The target is the divalent-cation tolerance protein CutA from Pirellulaceae.

Target sequence: MDDRPQLVVCLTTVSDQQQAETLAQSLIDQHLAACVQIDAPIKSYYRWDGKICVDPEVRLVIKTAADQSDALMRGLQKLHPYTQPQIVMLPCSDADPGYVDWVRRSINGETRQ

Starting nanobody, numbered sequentially along the chain: QVQLVESGGGLVQAGDSLRLSCAASGRTDSLKAVAWFRQAPGKEREFVAAIQLGLGVTYYADSVRGRFTISKDNAKNTVNLRMNSLKSEDTAIYYCAAIENLRGSNIVRAEDYDYWGQGTQVTVSS

Modelled complex:
């Protein structure tokens, strides 16, 4: 049995709902992700350009296949509205085989055609 | 170094349409957003519209929503502001501005913009 990670979850944040929806749509349209979930707004504390900032943000939870993760990273770097965005890949230690199959079909453009 | 040059201003009648253009030159591939601001005599500079260059997301001040449209013309490397249904209240100097270090929801704040054009006058007579 293949025990390597088959699925990754990618976390990123943007400034508002409109950016989140536009980014999510673009990732799905380009087959970079099978699913993009958009969370309720969060409050982020961080240091930027020498000062502590507090901003509302919107988090995206992105699901894709592990072998698509490099393409997803490059796509996010190109599309992301921030100068230095959070883009973090989390390999899944396990996942339902049927869900993994669905993810792979989705990024290959094969979902029910 | 980035240079911004506005064009398309002029004198028009209330109800008319006008198109402003902002041409960017220099090291433009680091830019994250372009915006239009305006300043009427005796008033503070106010936000009009912005476009985030990567995603194409647009933002509008309440006073212009539904009448103005900001867009990017990739063939000409310009950002345009189409202004419909102009009112005398729209009379102002219109400035193009660009930002390299976009963060969060600050796309509407003038103080966050790194580069500014010289401005173009729009005068709307009744």
């Amino acid at each position: 049995m293949d025990d390597r990670p088959q699925l990754v979850v990618c976390l990123t944040t943007v400034s508002d709902q409109q950016q989140a929806e536009t980014l999510a749509q673009s990732l799905i349209d380009q087959h970079l992700a099978a699913c993009v979930q958009i969370d309720a707004p969060i409050k982020s504390y961080y240091r930027w350009d020498g000062k502590i900032c507090v901003d509302p943000e919107v988090r995206l939870v992105i699901k894709t296949a592990a072998d698509q993760s490099d393409a997803l990273m490059r796509g996010l770097q190109k599309l992301h509205p921030y100068t230095q965005p959070q883009i973090v890949m989390l390999p899944c230690s396990d996942a339902d085989p049927g869900y993994v199959d669905w993810v792979r079909r989705s990024i290959n453009g094969e979902t029910r055609q | 170094q980035v240079q911004l040059v506005e064009s398309g201003g002029g004198l028009v009648q209330a109800g008319d349409s006008l198109r402003l253009s902002c041409a960017a030159s220099g090291r433009t591939d680091s830019l994250k957003a372009v915006a239009w601001f305006r300043q009427a005599p005796g008033k503070e500079r106010e936000f009009v519209a912005a476009i985030q260059l990567g995603l194409g997301v647009t933002y509008y001040a309440d006073s212009v929503r539904g009448r103005f449209t900001i867009s990017k013309d990739n063939a000409k490397n310009t950002v345009n502001l189409r202004m419909n249904s102009l009112k005398s209240e729209d009379t102002a100097i219109y400035y193009c501005a660009a930002i390299e270090n976009l963060r969060g929801s600050n796309i509407v704040r003038a103080e966050d913009y790194d580069y500014w054009g010289q401005g173009t006058q729009v005068t709307v007579s009744s």

All structures and mutation effects described here come from computational prediction, and none has been measured.

Trial 1 changes V to L at position 57, in the binder's CDR2, where the valine rests against Q18, Q19 and T22 on a target helix. The variant is predicted to bind much more weakly than the starting design, which remains the baseline. No reliable pose emerges, so there are no new contacts to read. Leucine reaches farther than valine, and the space against the helix may be too shallow for it.

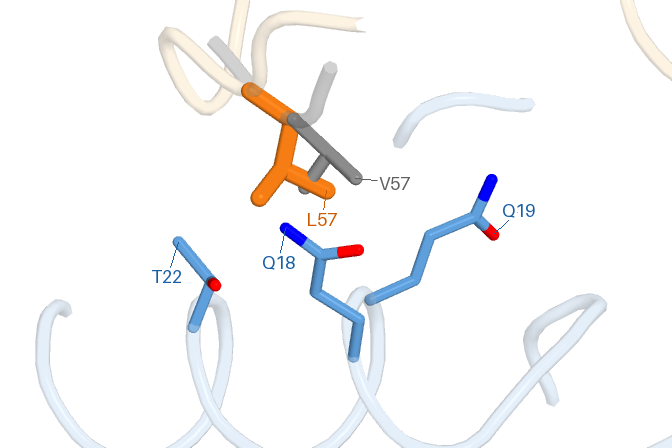
V to L at position 57 beside target Q18, Q19 and T22, with the old side chain in gray, the new one in orange and target residues in blue. Only one of the repeated predictions is pictured each time, with dashes for its possible hydrogen bonds; the text counts only contacts that most of the models share.

Trial 2 changes Q to L at position 52, a CDR2 residue lying against target P81. The mutation is predicted to be beneficial and enters the baseline. The leucine packs against target Q19 instead, while binder V57 loses its contact with that residue. A nonpolar side chain may suit the carbon stem of Q19, with no amide of its own needing hydrogen-bond partners.

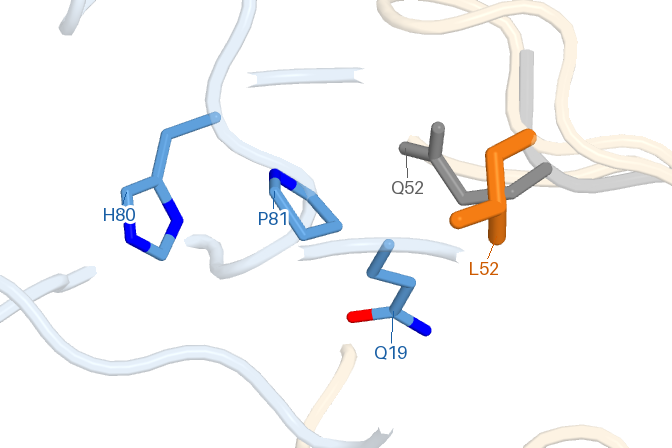
Q to L at position 52, with target Q19, H80 and P81.

Trial 3 changes G to F at position 104 in CDR3, where the glycine only grazes target S15 and Y82. The effect is predicted to be neutral, and the glycine stays. The new ring reaches target Y46 and W48, but binder R103 loses W48 and binder L102 loses its backbone hydrogen bond to target T83. The aromatic packing seems merely to offset what it displaces.

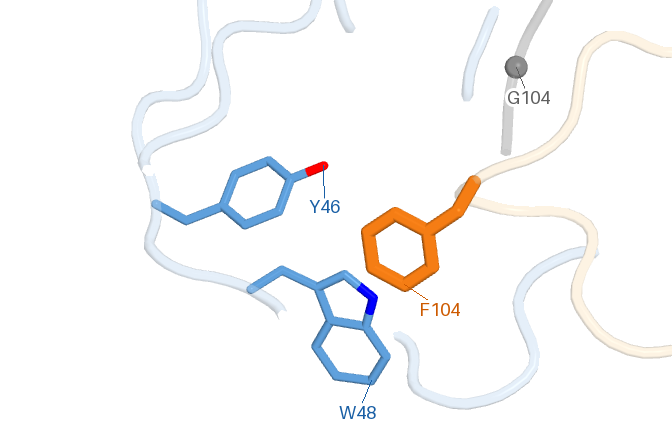
G to F at position 104, with target Y46 and W48.

Trial 4 changes L to G at position 55. This CDR2 leucine sits among the target's helical residues Q19, T22, L23 and L79 and the loop residue P81. Binding is predicted to be far weaker, so the leucine is retained. The variant cannot be placed with confidence, probably because glycine leaves a largely hydrophobic patch uncovered and loosens the binder's loop.

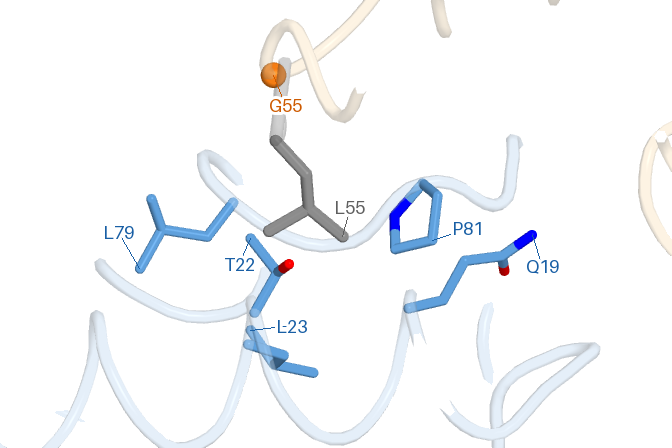
L to G at position 55, with target Q19, T22, L23, L79 and P81.

Trial 5 combines L to R at position 102 with R to V at position 103, both in CDR3. The leucine touches target P81 and hydrogen-bonds through its backbone to T83, while the arginine lies against target Y46 and W48. The pair is predicted to be deleterious and is dropped. Binder R102 keeps the backbone bond but loses P81, and V103 finds no lasting contact, although binder K32 gains a hydrogen bond to the target's H80 backbone. Lost packing at either position could be responsible.

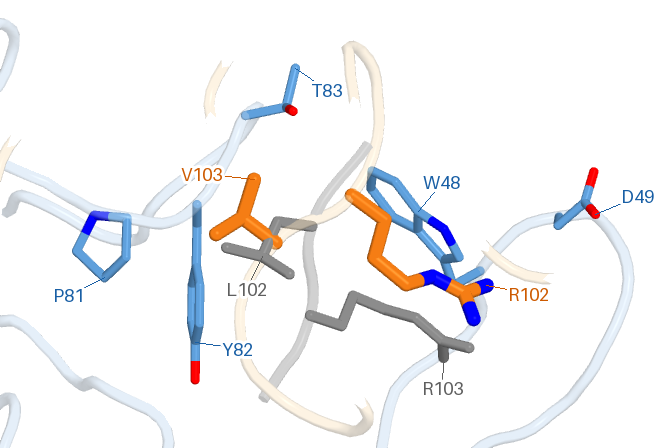
L to R at position 102 and R to V at position 103, with target W48, P81, Y82 and T83.

Trial 6 changes N to D at position 101, a CDR3 residue that just brushes target T83. This design is predicted to bind more tightly and becomes the baseline. The aspartate packs against target Y82 and T83 and hydrogen-bonds to the T83 backbone. Binder L102 trades its bond to T83 for a backbone-to-backbone bond with target P81, and binder K32 now touches P81 and bonds to the target's H80 backbone. A carboxylate is a good acceptor for a backbone NH, which may help seat CDR3 along this target loop.

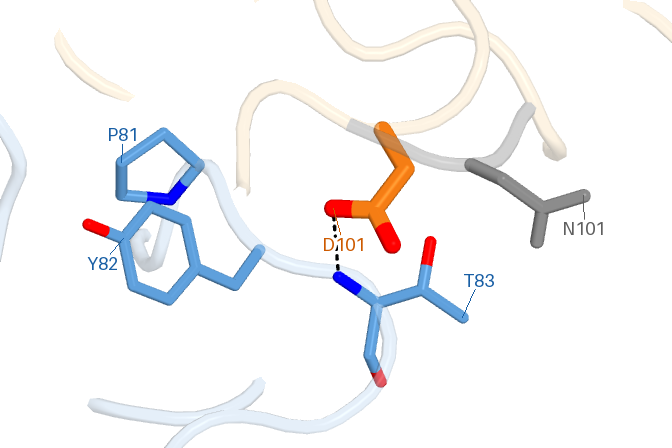
N to D at position 101, with target P81, Y82 and T83.

Trial 7 pairs G to L at position 54 with R to F at position 103. The CDR2 glycine skims target K78 and L79, while the arginine rests on target Y46 and Y82 and hydrogen-bonds to the Q84 backbone. The variant is predicted to bind more weakly, and neither mutation is kept. Binder L54 makes only glancing contact with target K78, L79 and H80. Binder F103 keeps both tyrosine contacts but cannot supply the hydrogen bond, a plausible cost that cannot be separated from the added bulk at position 54.

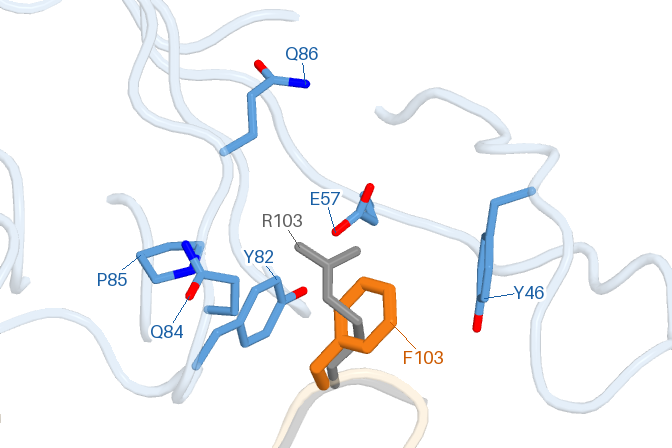
R to F at position 103, with target residues including Y46, Y82 and Q84.

Trial 8 changes V to Q at position 57 and D to F at position 101. The valine contacts target Q18 and T22, and the aspartate holds target Y82 and T83. Together the mutations are predicted to be strongly deleterious, and the baseline stands. There is no dependable pose to inspect. Glutamine may crowd the helix, and phenylalanine cannot make the aspartate's hydrogen bond, so either or both could be at fault.

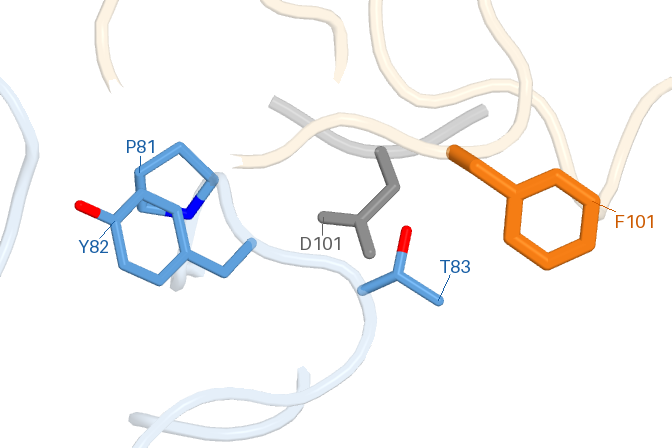
D to F at position 101, with target P81, Y82 and T83.

Trial 9 changes I to V at position 107, a CDR3 residue with no persistent target contact. The mutation is predicted to be neutral and is not adopted. Valine also stays clear of the target, so the missing carbon probably matters little to the interface.

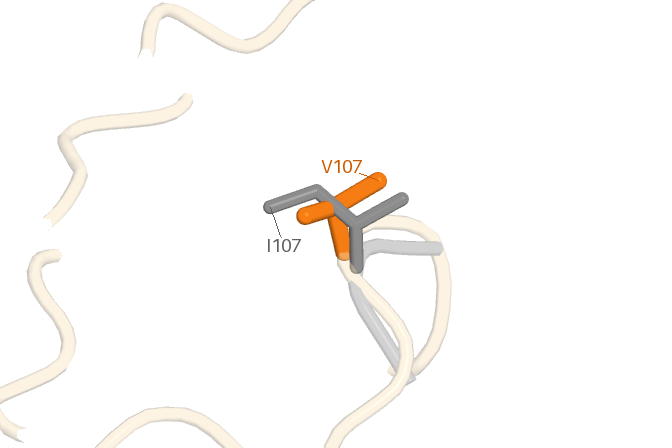
I to V at position 107, with no target residue near enough to draw.

Trial 10 changes D to N at position 114, another CDR3 residue without a steady partner on the target. Predicted binding is about the same, leaving the baseline unchanged. Asparagine finds no partner either, which suggests that the interface is indifferent to this negative charge.

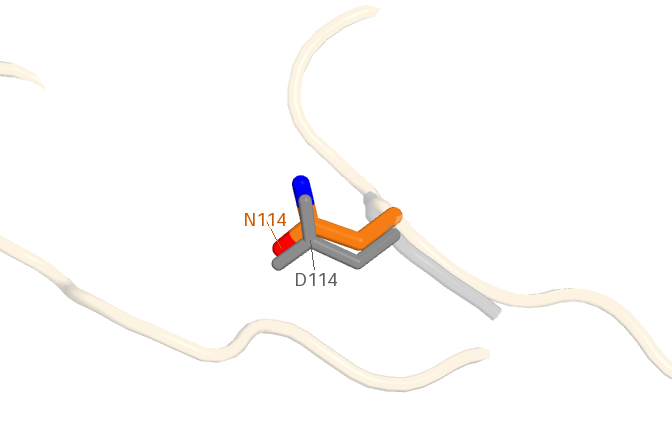
D to N at position 114, with no target residue close enough to show.

Trial 11 combines G to A at position 54 with D to Q at position 114. The glycine lightly touches target K78 and L79, and the aspartate has no stable contact. The variant is predicted to bind more tightly, and both mutations join the baseline. Binder A54 packs against target L79, while Q114 remains off the interface. Binder L102 gains a backbone hydrogen bond to target S15, and binder L55 gives up target Q19 and P81. A methyl group meeting a leucine is the likelier source of the gain, but neither mutation is tested alone.

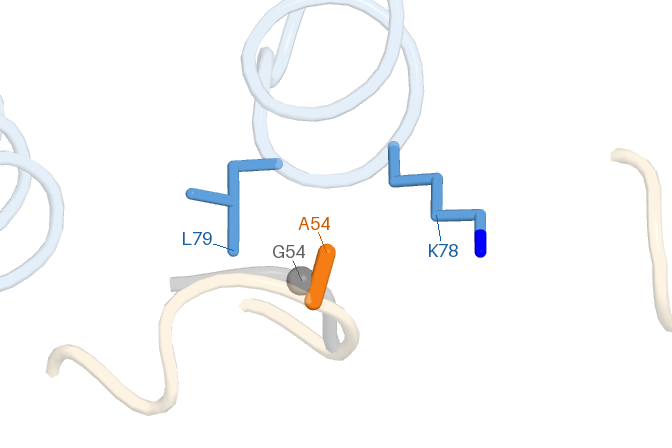
G to A at position 54, with target K78 and L79.

Trial 12 changes L to G at position 102. The leucine now packs against target P81 and Y82, and its backbone bonds to S15 and P81. The mutation is predicted to be highly deleterious and is discarded. No trustworthy pose is found. Glycine could in principle make the same backbone bonds, so the side chain probably both supplies packing and holds that backbone in place.

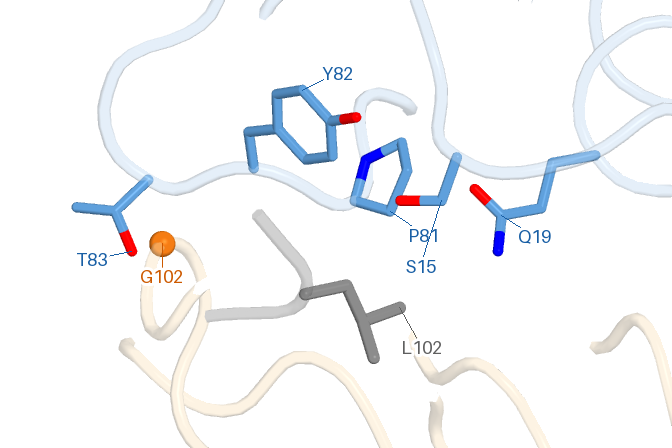
L to G at position 102, with target S15, Q19, P81, Y82 and T83.

Trial 13 changes D to Q at position 101 and L to V at position 102, neighbors that together engage target S15, P81, Y82 and T83. Weaker binding is predicted, and the baseline holds. Binder Q101 touches only T83, and V102 moves its backbone bonds to T83 without packing against P81 or Y82. Binder R103 also loses its bond to target Q84. Gains elsewhere, including binder L55 against target P81 and a backbone bond from binder G104 to target S15, apparently fail to make up for the poorer fit along the loop.

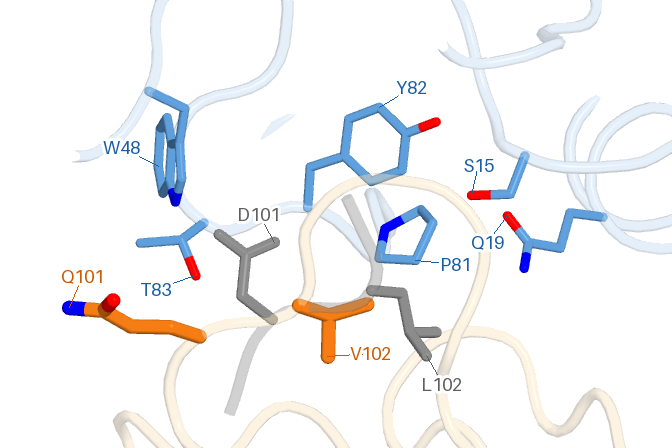
D to Q at position 101 and L to V at position 102, with target S15, P81, Y82 and T83.

Trial 14 changes L to N at position 102, replacing the side chain that covers target P81 and Y82. The variant is predicted to bind far more weakly and is set aside. Its placement on the target is uncertain. Asparagine is close to leucine in shape but polar, which suggests that these rings need a nonpolar surface against them.

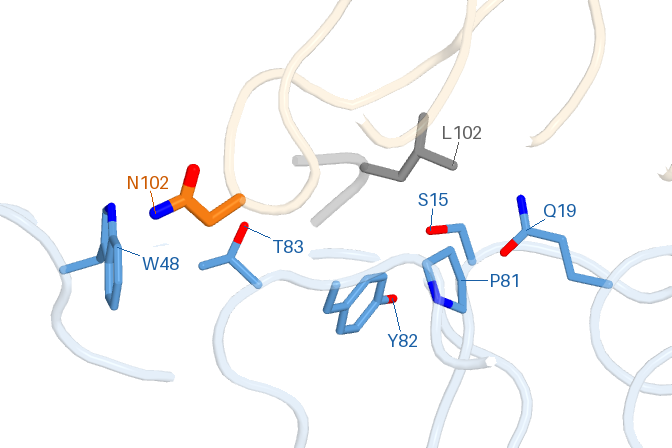
L to N at position 102, with target S15, Q19, W48, P81 and Y82.

Trial 15 changes D to Q at position 101 alone, where the aspartate packs against target Y82 and T83 and bonds to the T83 backbone. This is predicted to be deleterious, so the aspartate stays. Glutamine scarcely meets T83. Binder L102 loses its backbone bonds to target S15 and P81, and binder K32 leaves P81 as L55 regains it. The longer, neutral side chain seems to unsettle the surrounding network, and it could account for the loss in trial 13 without any help from the valine.

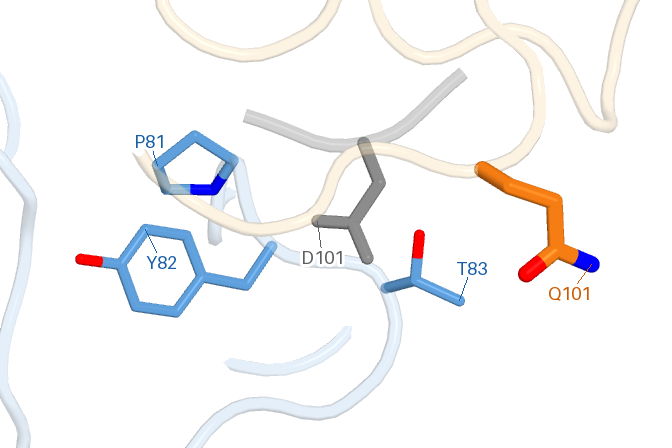
D to Q at position 101, with target P81, Y82 and T83.

Trial 16 changes L to Y at position 52, where the leucine leans on target Q19. Much weaker binding is predicted, and the leucine is kept. The tyrosine still packs against Q19 and adds a hydrogen bond to it, while binder Y59 gains target Q18 and binder L102 loses target Y82. These contacts do not explain so large a drop, though the ring's bulk may play a part.

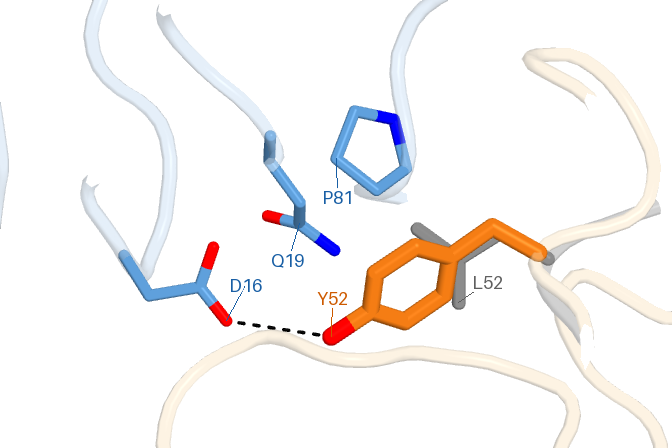
L to Y at position 52, with target D16, Q19 and P81.

Trial 17 changes K to W at position 32 in CDR1, where the lysine lies against target P81. The mutation is predicted to be strongly deleterious and is not carried forward. The complex has no well-defined pose. A rigid indole may be unable to fit where a slender, flexible lysine does.

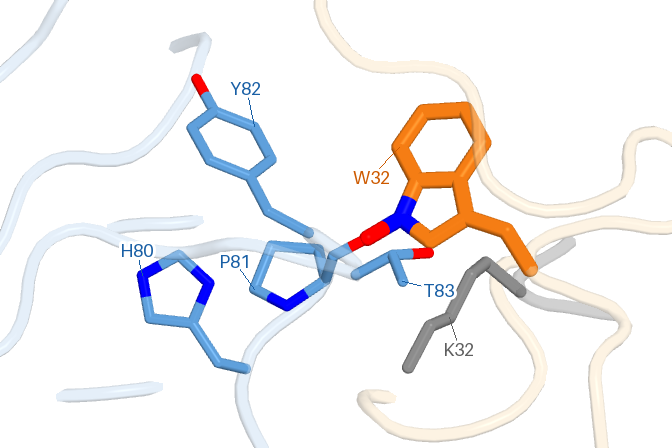
K to W at position 32, with target H80, P81, Y82 and T83.

Trial 18 changes L to K at position 102, again at the contact with target P81 and Y82. The design is predicted to bind much more weakly, leaving the baseline as it is. No convincing pose results. As may be true of arginine in trial 5, a charged, flexible side chain seems a poor match for these rings.

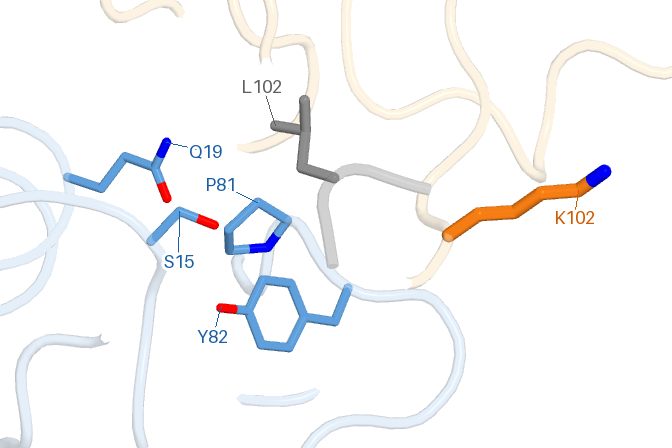
L to K at position 102, with target S15, Q19, P81 and Y82.

Trial 19 changes L to Y at position 102, where the leucine covers target P81 and Y82 and makes backbone bonds to S15 and P81. The mutation is predicted to be neutral, and the leucine remains. Tyrosine preserves the packing, hydrogen-bonds to target S15 and Q19, and shifts its backbone bonding to T83. Binder L55 regains target Q19 and P81, and binder K32 moves from P81 to T83, but binder D101 loses its Y82 contact and its bond to T83. The gains and losses seem to cancel, with the ring supplying the nonpolar surface that glycine, asparagine and lysine evidently do not.

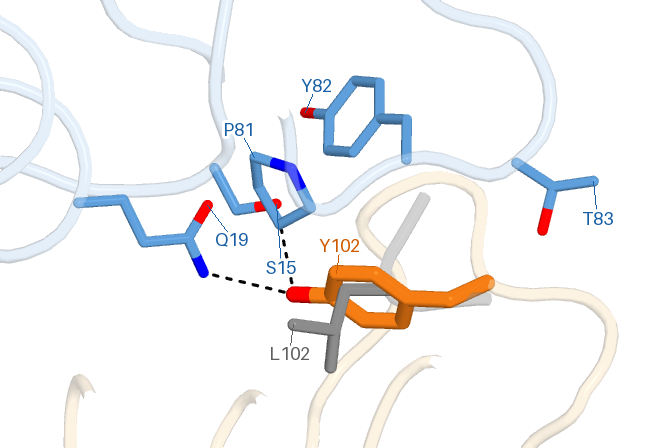
L to Y at position 102, with target S15, Q19, P81, Y82 and T83.

The best design overall is the baseline from trial 11, carrying Q to L at position 52, G to A at position 54, N to D at position 101 and D to Q at position 114. It is predicted to bind much more tightly than the starting nanobody, with moderate confidence in the modelled interface.

Final sequence: QVQLVESGGGLVQAGDSLRLSCAASGRTDSLKAVAWFRQAPGKEREFVAAILLALGVTYYADSVRGRFTISKDNAKNTVNLRMNSLKSEDTAIYYCAAIEDLRGSNIVRAEDYQYWGQGTQVTVSS

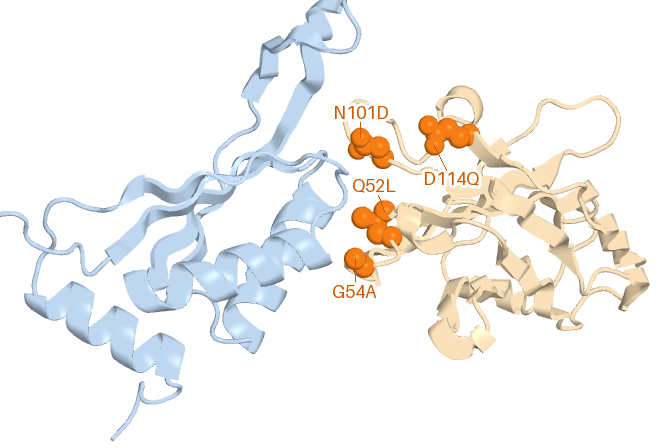
The whole final complex, with the target in pale blue, the binder in pale orange and the side chains that differ from the start as orange spheres.

The predictions favor a binder that fits aliphatic CDR2 side chains closely against the target's helices: L52 on target Q19, L55 on target T22, L23 and L79, V57 on target Q18 and T22, and probably a small A54 on target L79. Binder Y59 adds hydrogen bonds to target D16 and Q19, though it is untested. Along the target loop from P81 to Q84, they favor a short carboxylate at binder position 101, a sizeable hydrophobic or aromatic residue such as leucine or tyrosine at 102, and lysine over tryptophan at 32. Arginine at 103 seems worth keeping for its contacts with target Y46, Y82 and Q84, although that evidence comes only from paired mutations.

The predictions argue against leucine at binder position 57, tyrosine at 52, glycine at 55, glutamine at 101, and glycine, asparagine or lysine at 102. Phenylalanine at 104 and conservative changes at 107 and 114 offer no expected gain. On this target, a new contact appears worth having only if the packing and backbone hydrogen bonding along the P81 loop hold up with it.